The starting design is a 63-residue minibinder that lays two helices against a bacterial 6-carboxy-5,6,7,8-tetrahydropterin synthase. All structures and changes in binding described here come from computation, not experiment.

Target sequence: MTQPLVRVTRRLHFNAAHRLYRPEWSDSRNAEVFGPCANPNWHGHNYEIDVTVEGPVHPETGYVMDLGHLKDLVNSSVIDDVDHRNLNLEVPWLEGLNPTTENFVVAIWKRIEPGMPEGVRLSRIVLWETPRNYVEYEGPPSPRTPSPRSPSPSAPEAEGS

Starting design: QTIEEYYELLEEIKEAIPVIMEELFNALEAGNKKEYKKLEKEDKKLRKEEKKVDKEIDKYDGR

A model of the two together, with the target as the first chain:
Amino acid sequence: MTQPLVRVTRRLHFNAAHRLYRPEWSDSRNAEVFGPCANPNWHGHNYEIDVTVEGPVHPETGYVMDLGHLKDLVNSSVIDDVDHRNLNLEVPWLEGLNPTTENFVVAIWKRIEPGMPEGVRLSRIVLWETPRNYVEYEGPPSPRTPSPRSPSPSAPEAEGS
Amino acid sequence: QTIEEYYELLEEIKEAIPVIMEELFNALEAGNKKEYKKLEKEDKKLRKEEKKVDKEIDKYDGR
Repeated sequence: MTQPLVRVTRRLHFNAAHRLYRPEWSDSRNAEVFGPCANPNWHGHNYEIDVTVEGPVHPETGYVMDLGHLKDLVNSSVIDDVDHRNLNLEVPWLEGLNPTTENFVVAIWKRIEPGMPEGVRLSRIVLWETPRNYVEYEGPPSPRTPSPRSPSPSAPEAEGS
Repeated sequence: QTIEEYYELLEEIKEAIPVIMEELFNALEAGNKKEYKKLEKEDKKLRKEEKKVDKEIDKYDGR
């Protein structure tokens, strides 16, 4: 019998500075692609992050995961490294990445996912760069066996499966 | 201090931090050591206050 799965979310925040540009591009190309974010001055953002985990409800505690533990994991694996930091200059696990919100959330996933307790999976991260701009990431694609093709009326005479 | 006052205070602190961070790194890049040092102290004070307020809020909202 399959246990019901429940998702639980903890919201946290941190503040960081960045500049969005490719150093190998011309200034005009950077300005065309990134606009004001490529401005040579550093830009600070107040990030909000939702971290969602999924797992069975523990029969004795009624928890999927302790939210305080989730907070501690996110702090130790991510926020302690990025809070009050320059994302371009001071975060080793962002080295070589243009710290767009998209690249940032993927890197954050890789930092958090290894710390999941047995039976709990990282399900989703939502990262707001501003109150209006956010990205969502649900992890790398799952390997999939292709769904059976819709039956073709002529295919049944084929000798092979 | 009420929980609502803590949330308001946290939002005020959060709005100030990105501005300080911008000024801090721009001062560093410009070689303005005096301004950088001043901003670094302000940043550390805000960070301490932020953590304190977050802890107070967690007493009411955490599980």

Helix 1 of the binder runs across the target's strand residues His13, Asn15, Gly44 and Asn46 and reaches the loops that carry Trp42 and His84. Helix 2 presents a mostly charged face to the target's His13, Asp83 and His84. Near the binder's C terminus, Asp58 forms salt bridges with the target's Arg10 and Lys71, and Arg63 rests against the target's Tyr63 and Leu67.

E15Q, in helix 1, is predicted to leave binding essentially unchanged. The binder's Glu15 only grazes the target's Asn46, and glutamine does the same. The charge appears to matter little at so peripheral a position, and the starting sequence remains the working design.

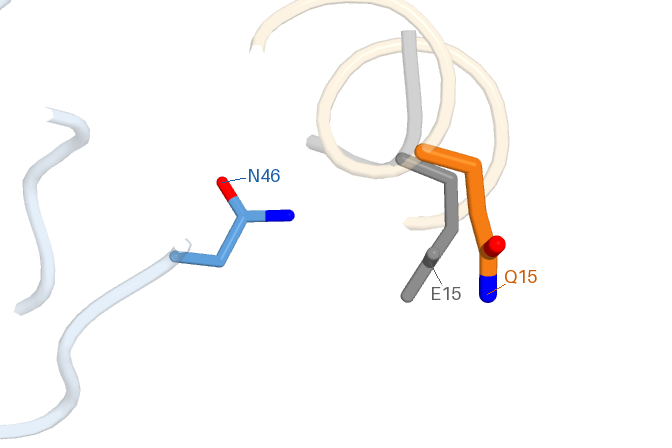
E15Q beside the target's Asn46, with the old side chain in gray, the new one in orange and target residues in blue. Only one of the repeated predictions is pictured each time, with dashes for its possible hydrogen bonds; the discussion ignores those that don't recur across predictions.

Consider E11R with F25Y, a helix 1 pair that improves predicted binding. Glu11 sits near the like charge of the target's Glu48, whereas Arg11 makes no lasting contact. Tyr25 keeps the phenylalanine's packing against the target's Ala17, Trp42, Arg85, Asn86 and Glu90, and its hydroxyl allows new hydrogen bonds to Glu90 and the Asn86 backbone. The binder's Glu50 loses its hydrogen bond to the target's His13. Relief of repulsion and the new bonds could each contribute, and this mutant does not separate them. Both mutations enter the working design.

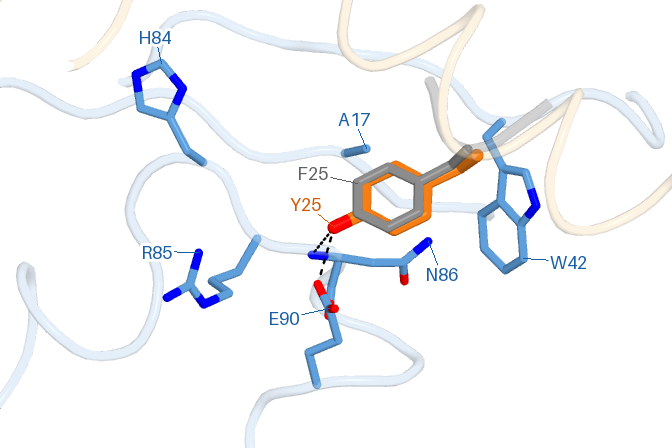
F25Y among the target's Ala17, Trp42, His84, Arg85, Asn86 and Glu90.

With Y25W and D58E in place, the binder is expected to underperform the working design. The mutant has no reliable pose, so its contacts cannot be read. Tryptophan is bulkier than Tyr25 and lacks its hydroxyl, while the longer glutamate in helix 2 may disturb the salt bridges that Asp58 makes with the target's Arg10 and Lys71. Either could be responsible, and neither is kept.

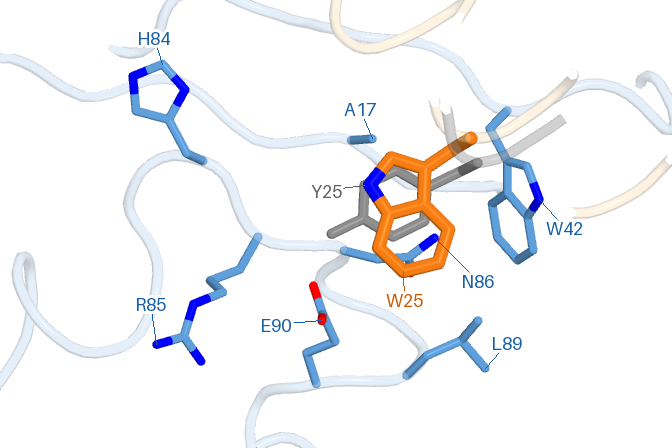
Y25W with the target's Ala17, Trp42, His84, Arg85, Asn86, Leu89 and Glu90.

Swapped into the working design, P18D severely impairs predicted binding. Pro18, in helix 1, lies against the target's Gly44 and Asn46, and the aspartate mutant cannot be placed with confidence. A compact, nonpolar ring plausibly suits this close approach to the strand, where a carboxylate would give up water with no positive partner in return. Proline stays.

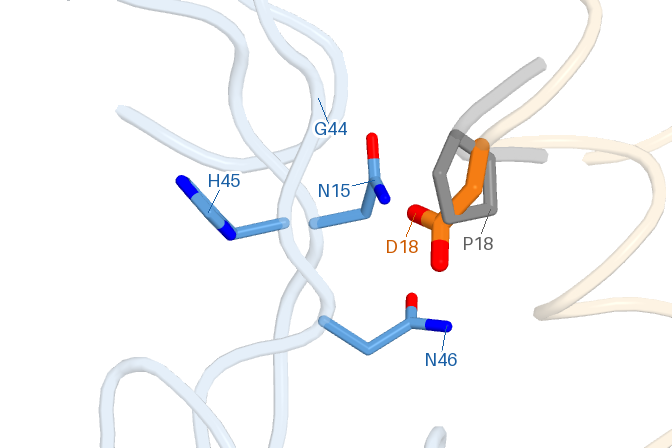
P18D, overlaid on the earlier design's pose, near the target's Asn15, Gly44, His45 and Asn46.

D43Q, in helix 2, weakens modelled binding. The binder's Asp43 both packs against and hydrogen bonds to the target's His84, whereas Gln43 retains only a hydrogen bond to that residue's backbone. A short, charged side chain may suit the histidine better than a longer, neutral one. The mutation is dropped.

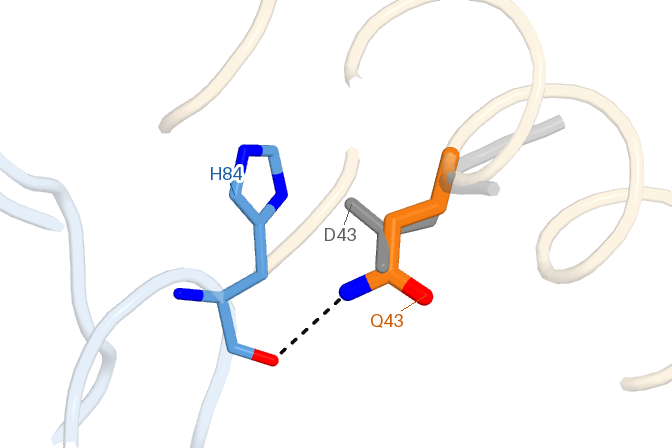
D43Q next to the target's His84.

M21L, in helix 1, tends to improve binding in the predictions. Met21 touches the target's Ala17, His84 and Arg85; leucine keeps His84 but otherwise settles against Asn15 and Ala16. Elsewhere in the binder, Pro18 gains packing against the target's His45 and Glu50 gains hydrogen bonds to His13 and Asn15, although Glu22 loses its contacts with Gly44. The shorter, branched side chain seems to seat both helices more snugly on the strands. Leu21 joins the working design.

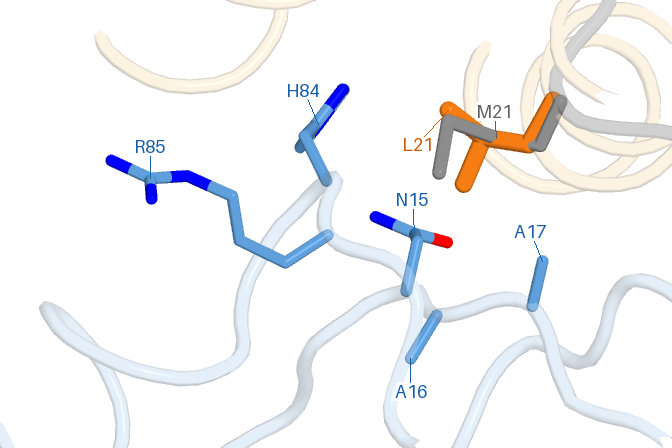
M21L among the target's Asn15, Ala16, Ala17, His84 and Arg85.

With L21R in place, the binder is predicted to fall far short of the working design. Leucine's fit against the target's Asn15, Ala16 and His84 gives way to a model with no dependable pose. Arginine probably brings too much length and charge into a tight space, close to the target's own Arg85. Leucine is retained.

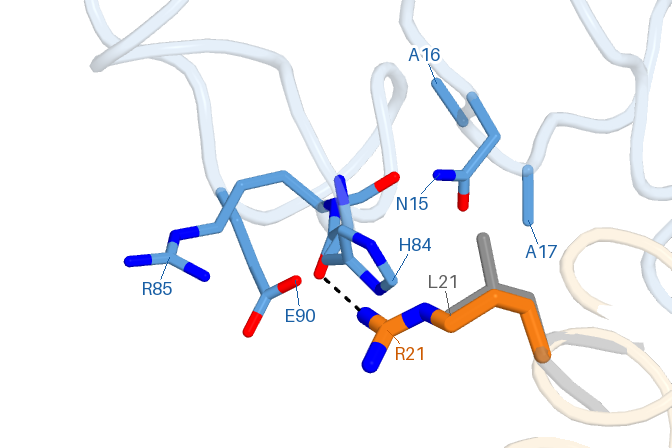
L21R with the target's Asn15, Ala16, Ala17, His84, Arg85 and Glu90.

Introduced into helix 1, E22D impairs computed binding. Glu22 packs along the target's Trp42 and His43. Aspartate keeps His43 and gains a hydrogen bond to the Gly44 backbone, but no longer reaches Trp42, and the binder's Arg47 now lies near the like charge of the target's Arg85. The extra methylene of glutamate may be worth more than the gained bond, and Glu22 stays.

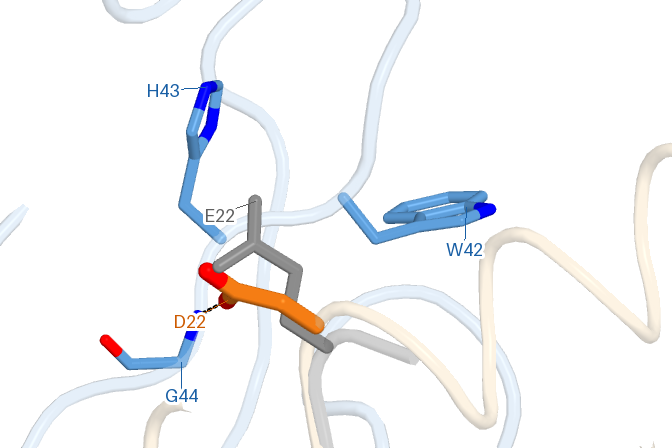
E22D beside the target's Trp42, His43 and Gly44.

D43Q, now on the Leu21 background, again weakens predicted binding. This time glutamine preserves both the packing and the hydrogen bond with the target's His84. The binder's Glu22 regains its contacts with the target's Gly44, while Arg47 comes near the target's Arg85. The contacts do not clearly explain the loss, but its recurrence suggests a preference for aspartate's charge or size. Asp43 is kept.

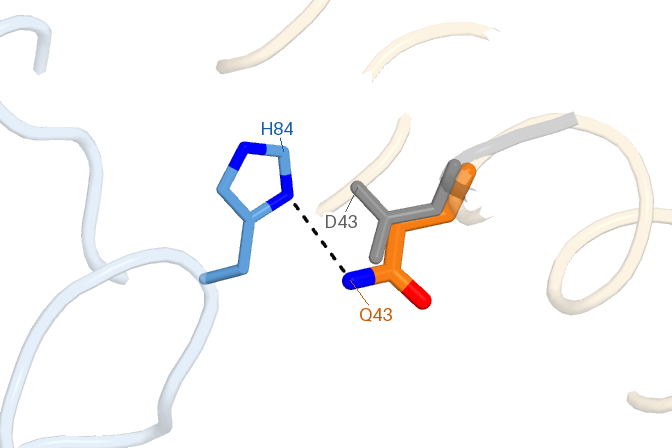
D43Q on the Leu21 background, with the target's His84.

Consider Y25G with D54Y, which together tend to leave predicted binding about where it was. Glycine gives up all the side-chain contacts of Tyr25 and makes only a backbone hydrogen bond to the target's Trp42. In helix 2, Tyr54 packs against the target's His13 but lacks the hydrogen bond that Asp54 makes there. The pose shifts: the binder's Lys14 and Glu50 lose contacts with His13, Asn26 leaves Trp42, and Glu22 bonds to the Gly44 backbone. The new seating or the added ring may offset these losses, so the result does not show that Tyr25 is dispensable. Neither mutation is adopted.

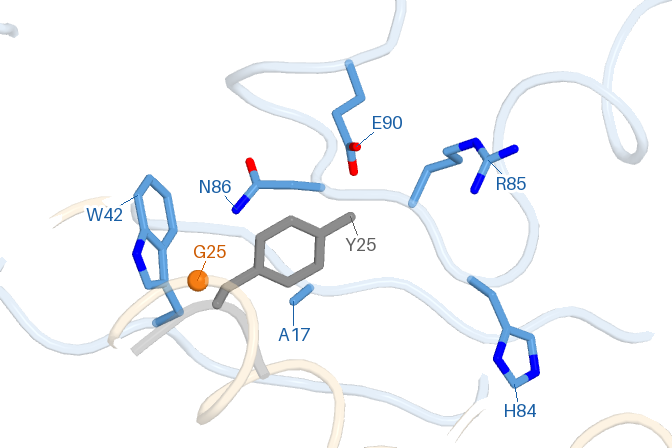
Y25G with the target's Ala17, Trp42, His84, Arg85, Asn86 and Glu90.

With R47D in helix 2, the binder roughly matches the working design in predicted binding. Both side chains pack against the target's His84. Aspartate sits near the like charge of the target's Asp83, but the binder's Lys51 forms a salt bridge with that same residue, and Glu22 bonds to the Gly44 backbone. These effects may cancel, and the working design is unchanged.

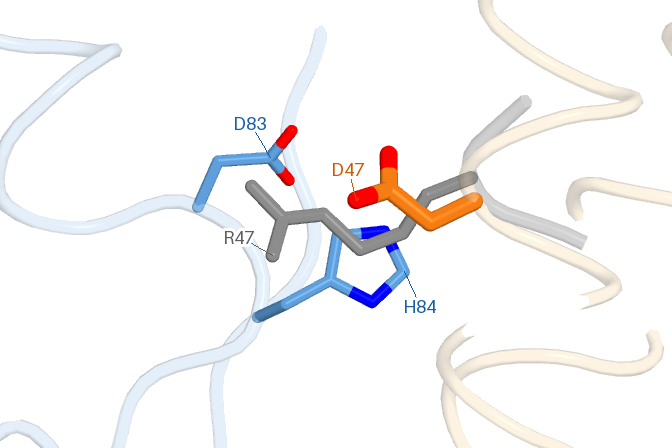
R47D near the target's Asp83 and His84.

Swapped in together, I17L and D43L sharply impair modelled binding. In helix 1, Ile17 spans the target's Asn15 and His84, whereas leucine reaches only Asn15. In helix 2, Leu43 still touches His84 but cannot hydrogen bond through its side chain. The binder's Lys14 also loses packing against the target's Asn46, and Glu50 its bond to Asn15, though Glu22 gains one to Gly44. A looser hold on His84 from both helices is a likely cause, but the share of each mutation is unknown. Both are discarded.

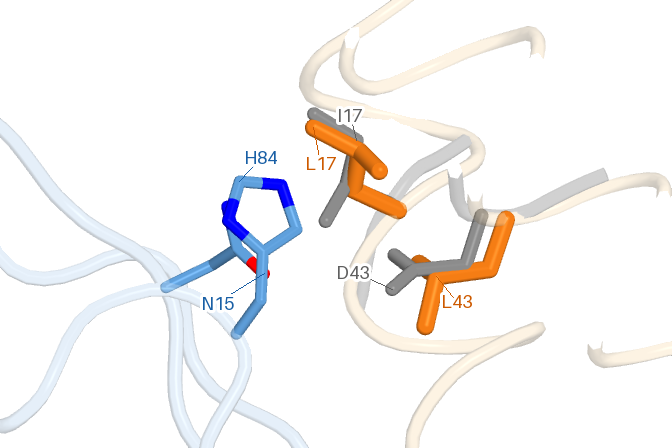
I17L and D43L around the target's Asn15 and His84.

Y25L is predicted to weaken binding. Of the tyrosine's partners on the target, leucine keeps only Trp42, and the hydrogen bonds to Asn86 and Glu90 disappear. Neighbors in helix 1 rearrange: Leu21 trades the target's Asn15 for Ala17, Ile17 leaves His84, Asn26 leaves Trp42, and Glu22 gains contacts with Gly44. In this pose, and without the second mutation that accompanied glycine, a smaller side chain apparently cannot replace the ring and its hydroxyl. Tyr25 stays.

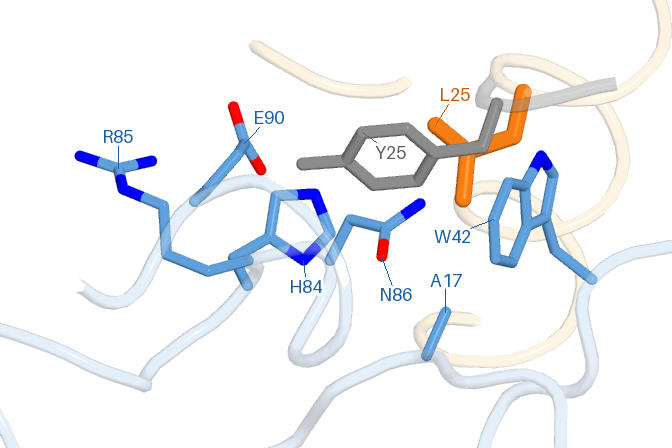
Y25L among the target's Ala17, Trp42, His84, Arg85, Asn86 and Glu90.

Consider N26I, in helix 1, which tends to improve computed binding. Asn26 packs against the target's Trp42, while isoleucine only brushes Asn41 and Trp42, so the local contacts do not account for the gain. Farther along the helix, Lys14 exchanges its salt bridge with the target's Glu48 for hydrogen bonds to His13 and Asn15. The binder's Glu22 bonds to the Gly44 backbone, and Glu50 loses its bond to His13. The benefit may be indirect, through a small adjustment of the helix. Ile26 is carried forward.

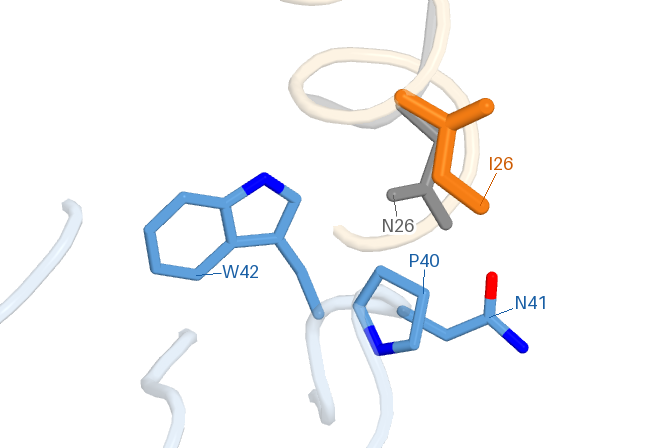
N26I beside the target's Pro40, Asn41 and Trp42.

With R47K in place, the binder is expected to outperform the working design. On this background, Arg47 packs against the target's His84 but lies close to the positive Arg85. Lysine keeps the packing without that close approach. It may therefore avoid both kinds of repulsion seen at this position, that of arginine with Arg85 and that of aspartate with Asp83. Lys47 enters the working design.

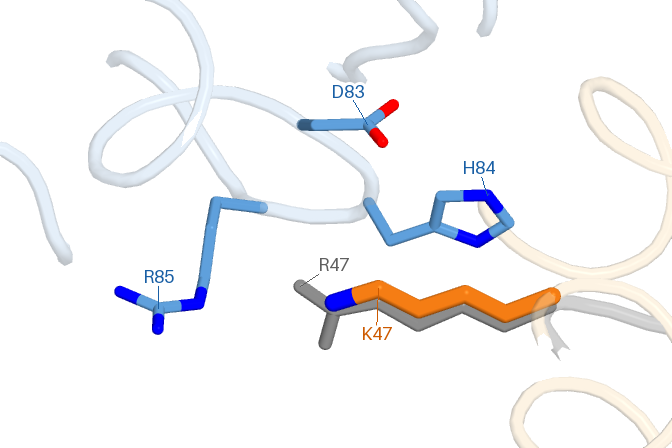
R47K with the target's Asp83, His84 and Arg85.

Placed in helix 2, E50S greatly impairs predicted binding. Glu50 packs against the target's His13 and hydrogen bonds to Asn15 and His84, whereas serine holds no stable contact. The binder's Lys14 also lets go of His13 and Asn15 and returns to the target's Glu48. Serine is presumably too short to sustain this polar network, whose loss outweighs any relief from removing a negative charge near the target's Asp83. Glu50 is retained.

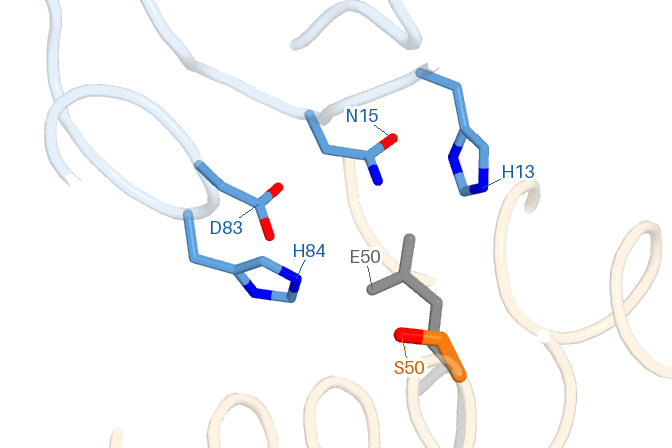
E50S with the target's His13, Asn15, Asp83 and His84.

The best design overall carries E11R, M21L, F25Y, N26I and R47K. Its predicted binding is far better than that of the starting design, and its interface is modelled with confidence.

Final design: QTIEEYYELLREIKEAIPVILEELYIALEAGNKKEYKKLEKEDKKLKKEEKKVDKEIDKYDGR

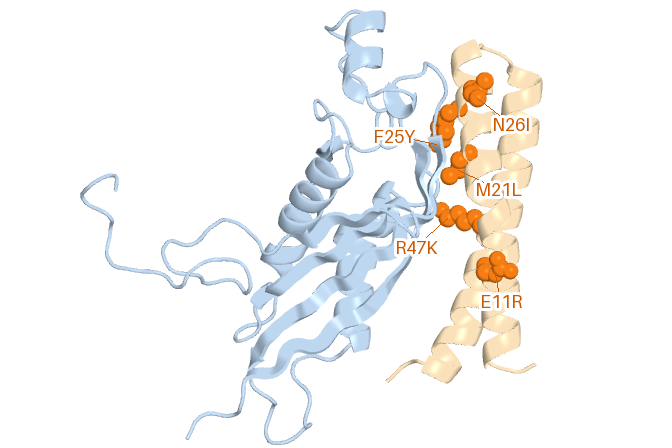
The whole final complex, with the target in pale blue, the binder in pale orange and the side chains that differ from the start as orange spheres.

The predictions favor a binder that covers the target's strands with compact, nonpolar side chains and surrounds its His84 from both helices. In helix 1, this means proline at 18 against Gly44, His45 and Asn46, and leucine at 21 against Asn15, Ala16 and His84, probably helped by isoleucine at 17. Glutamate is favored over aspartate at 22, and tyrosine over leucine at 25, where it can both pack beside the target's Trp42 and bond to Asn86 and Glu90. Isoleucine at 26 helps for less clear reasons, and arginine at 11 is supported only in combination with Tyr25.

In helix 2, the predictions favor polar side chains of the proper reach: aspartate at 43 and lysine at 47 beside the target's His84, and glutamate at 50 linking His13, Asn15 and His84 alongside the binder's Lys14. They disfavor aspartate at 18 and arginine at 21, which put charge into closely packed sites, as well as shortening the side chain at 22 or 50 and replacing Asp43 with a neutral residue.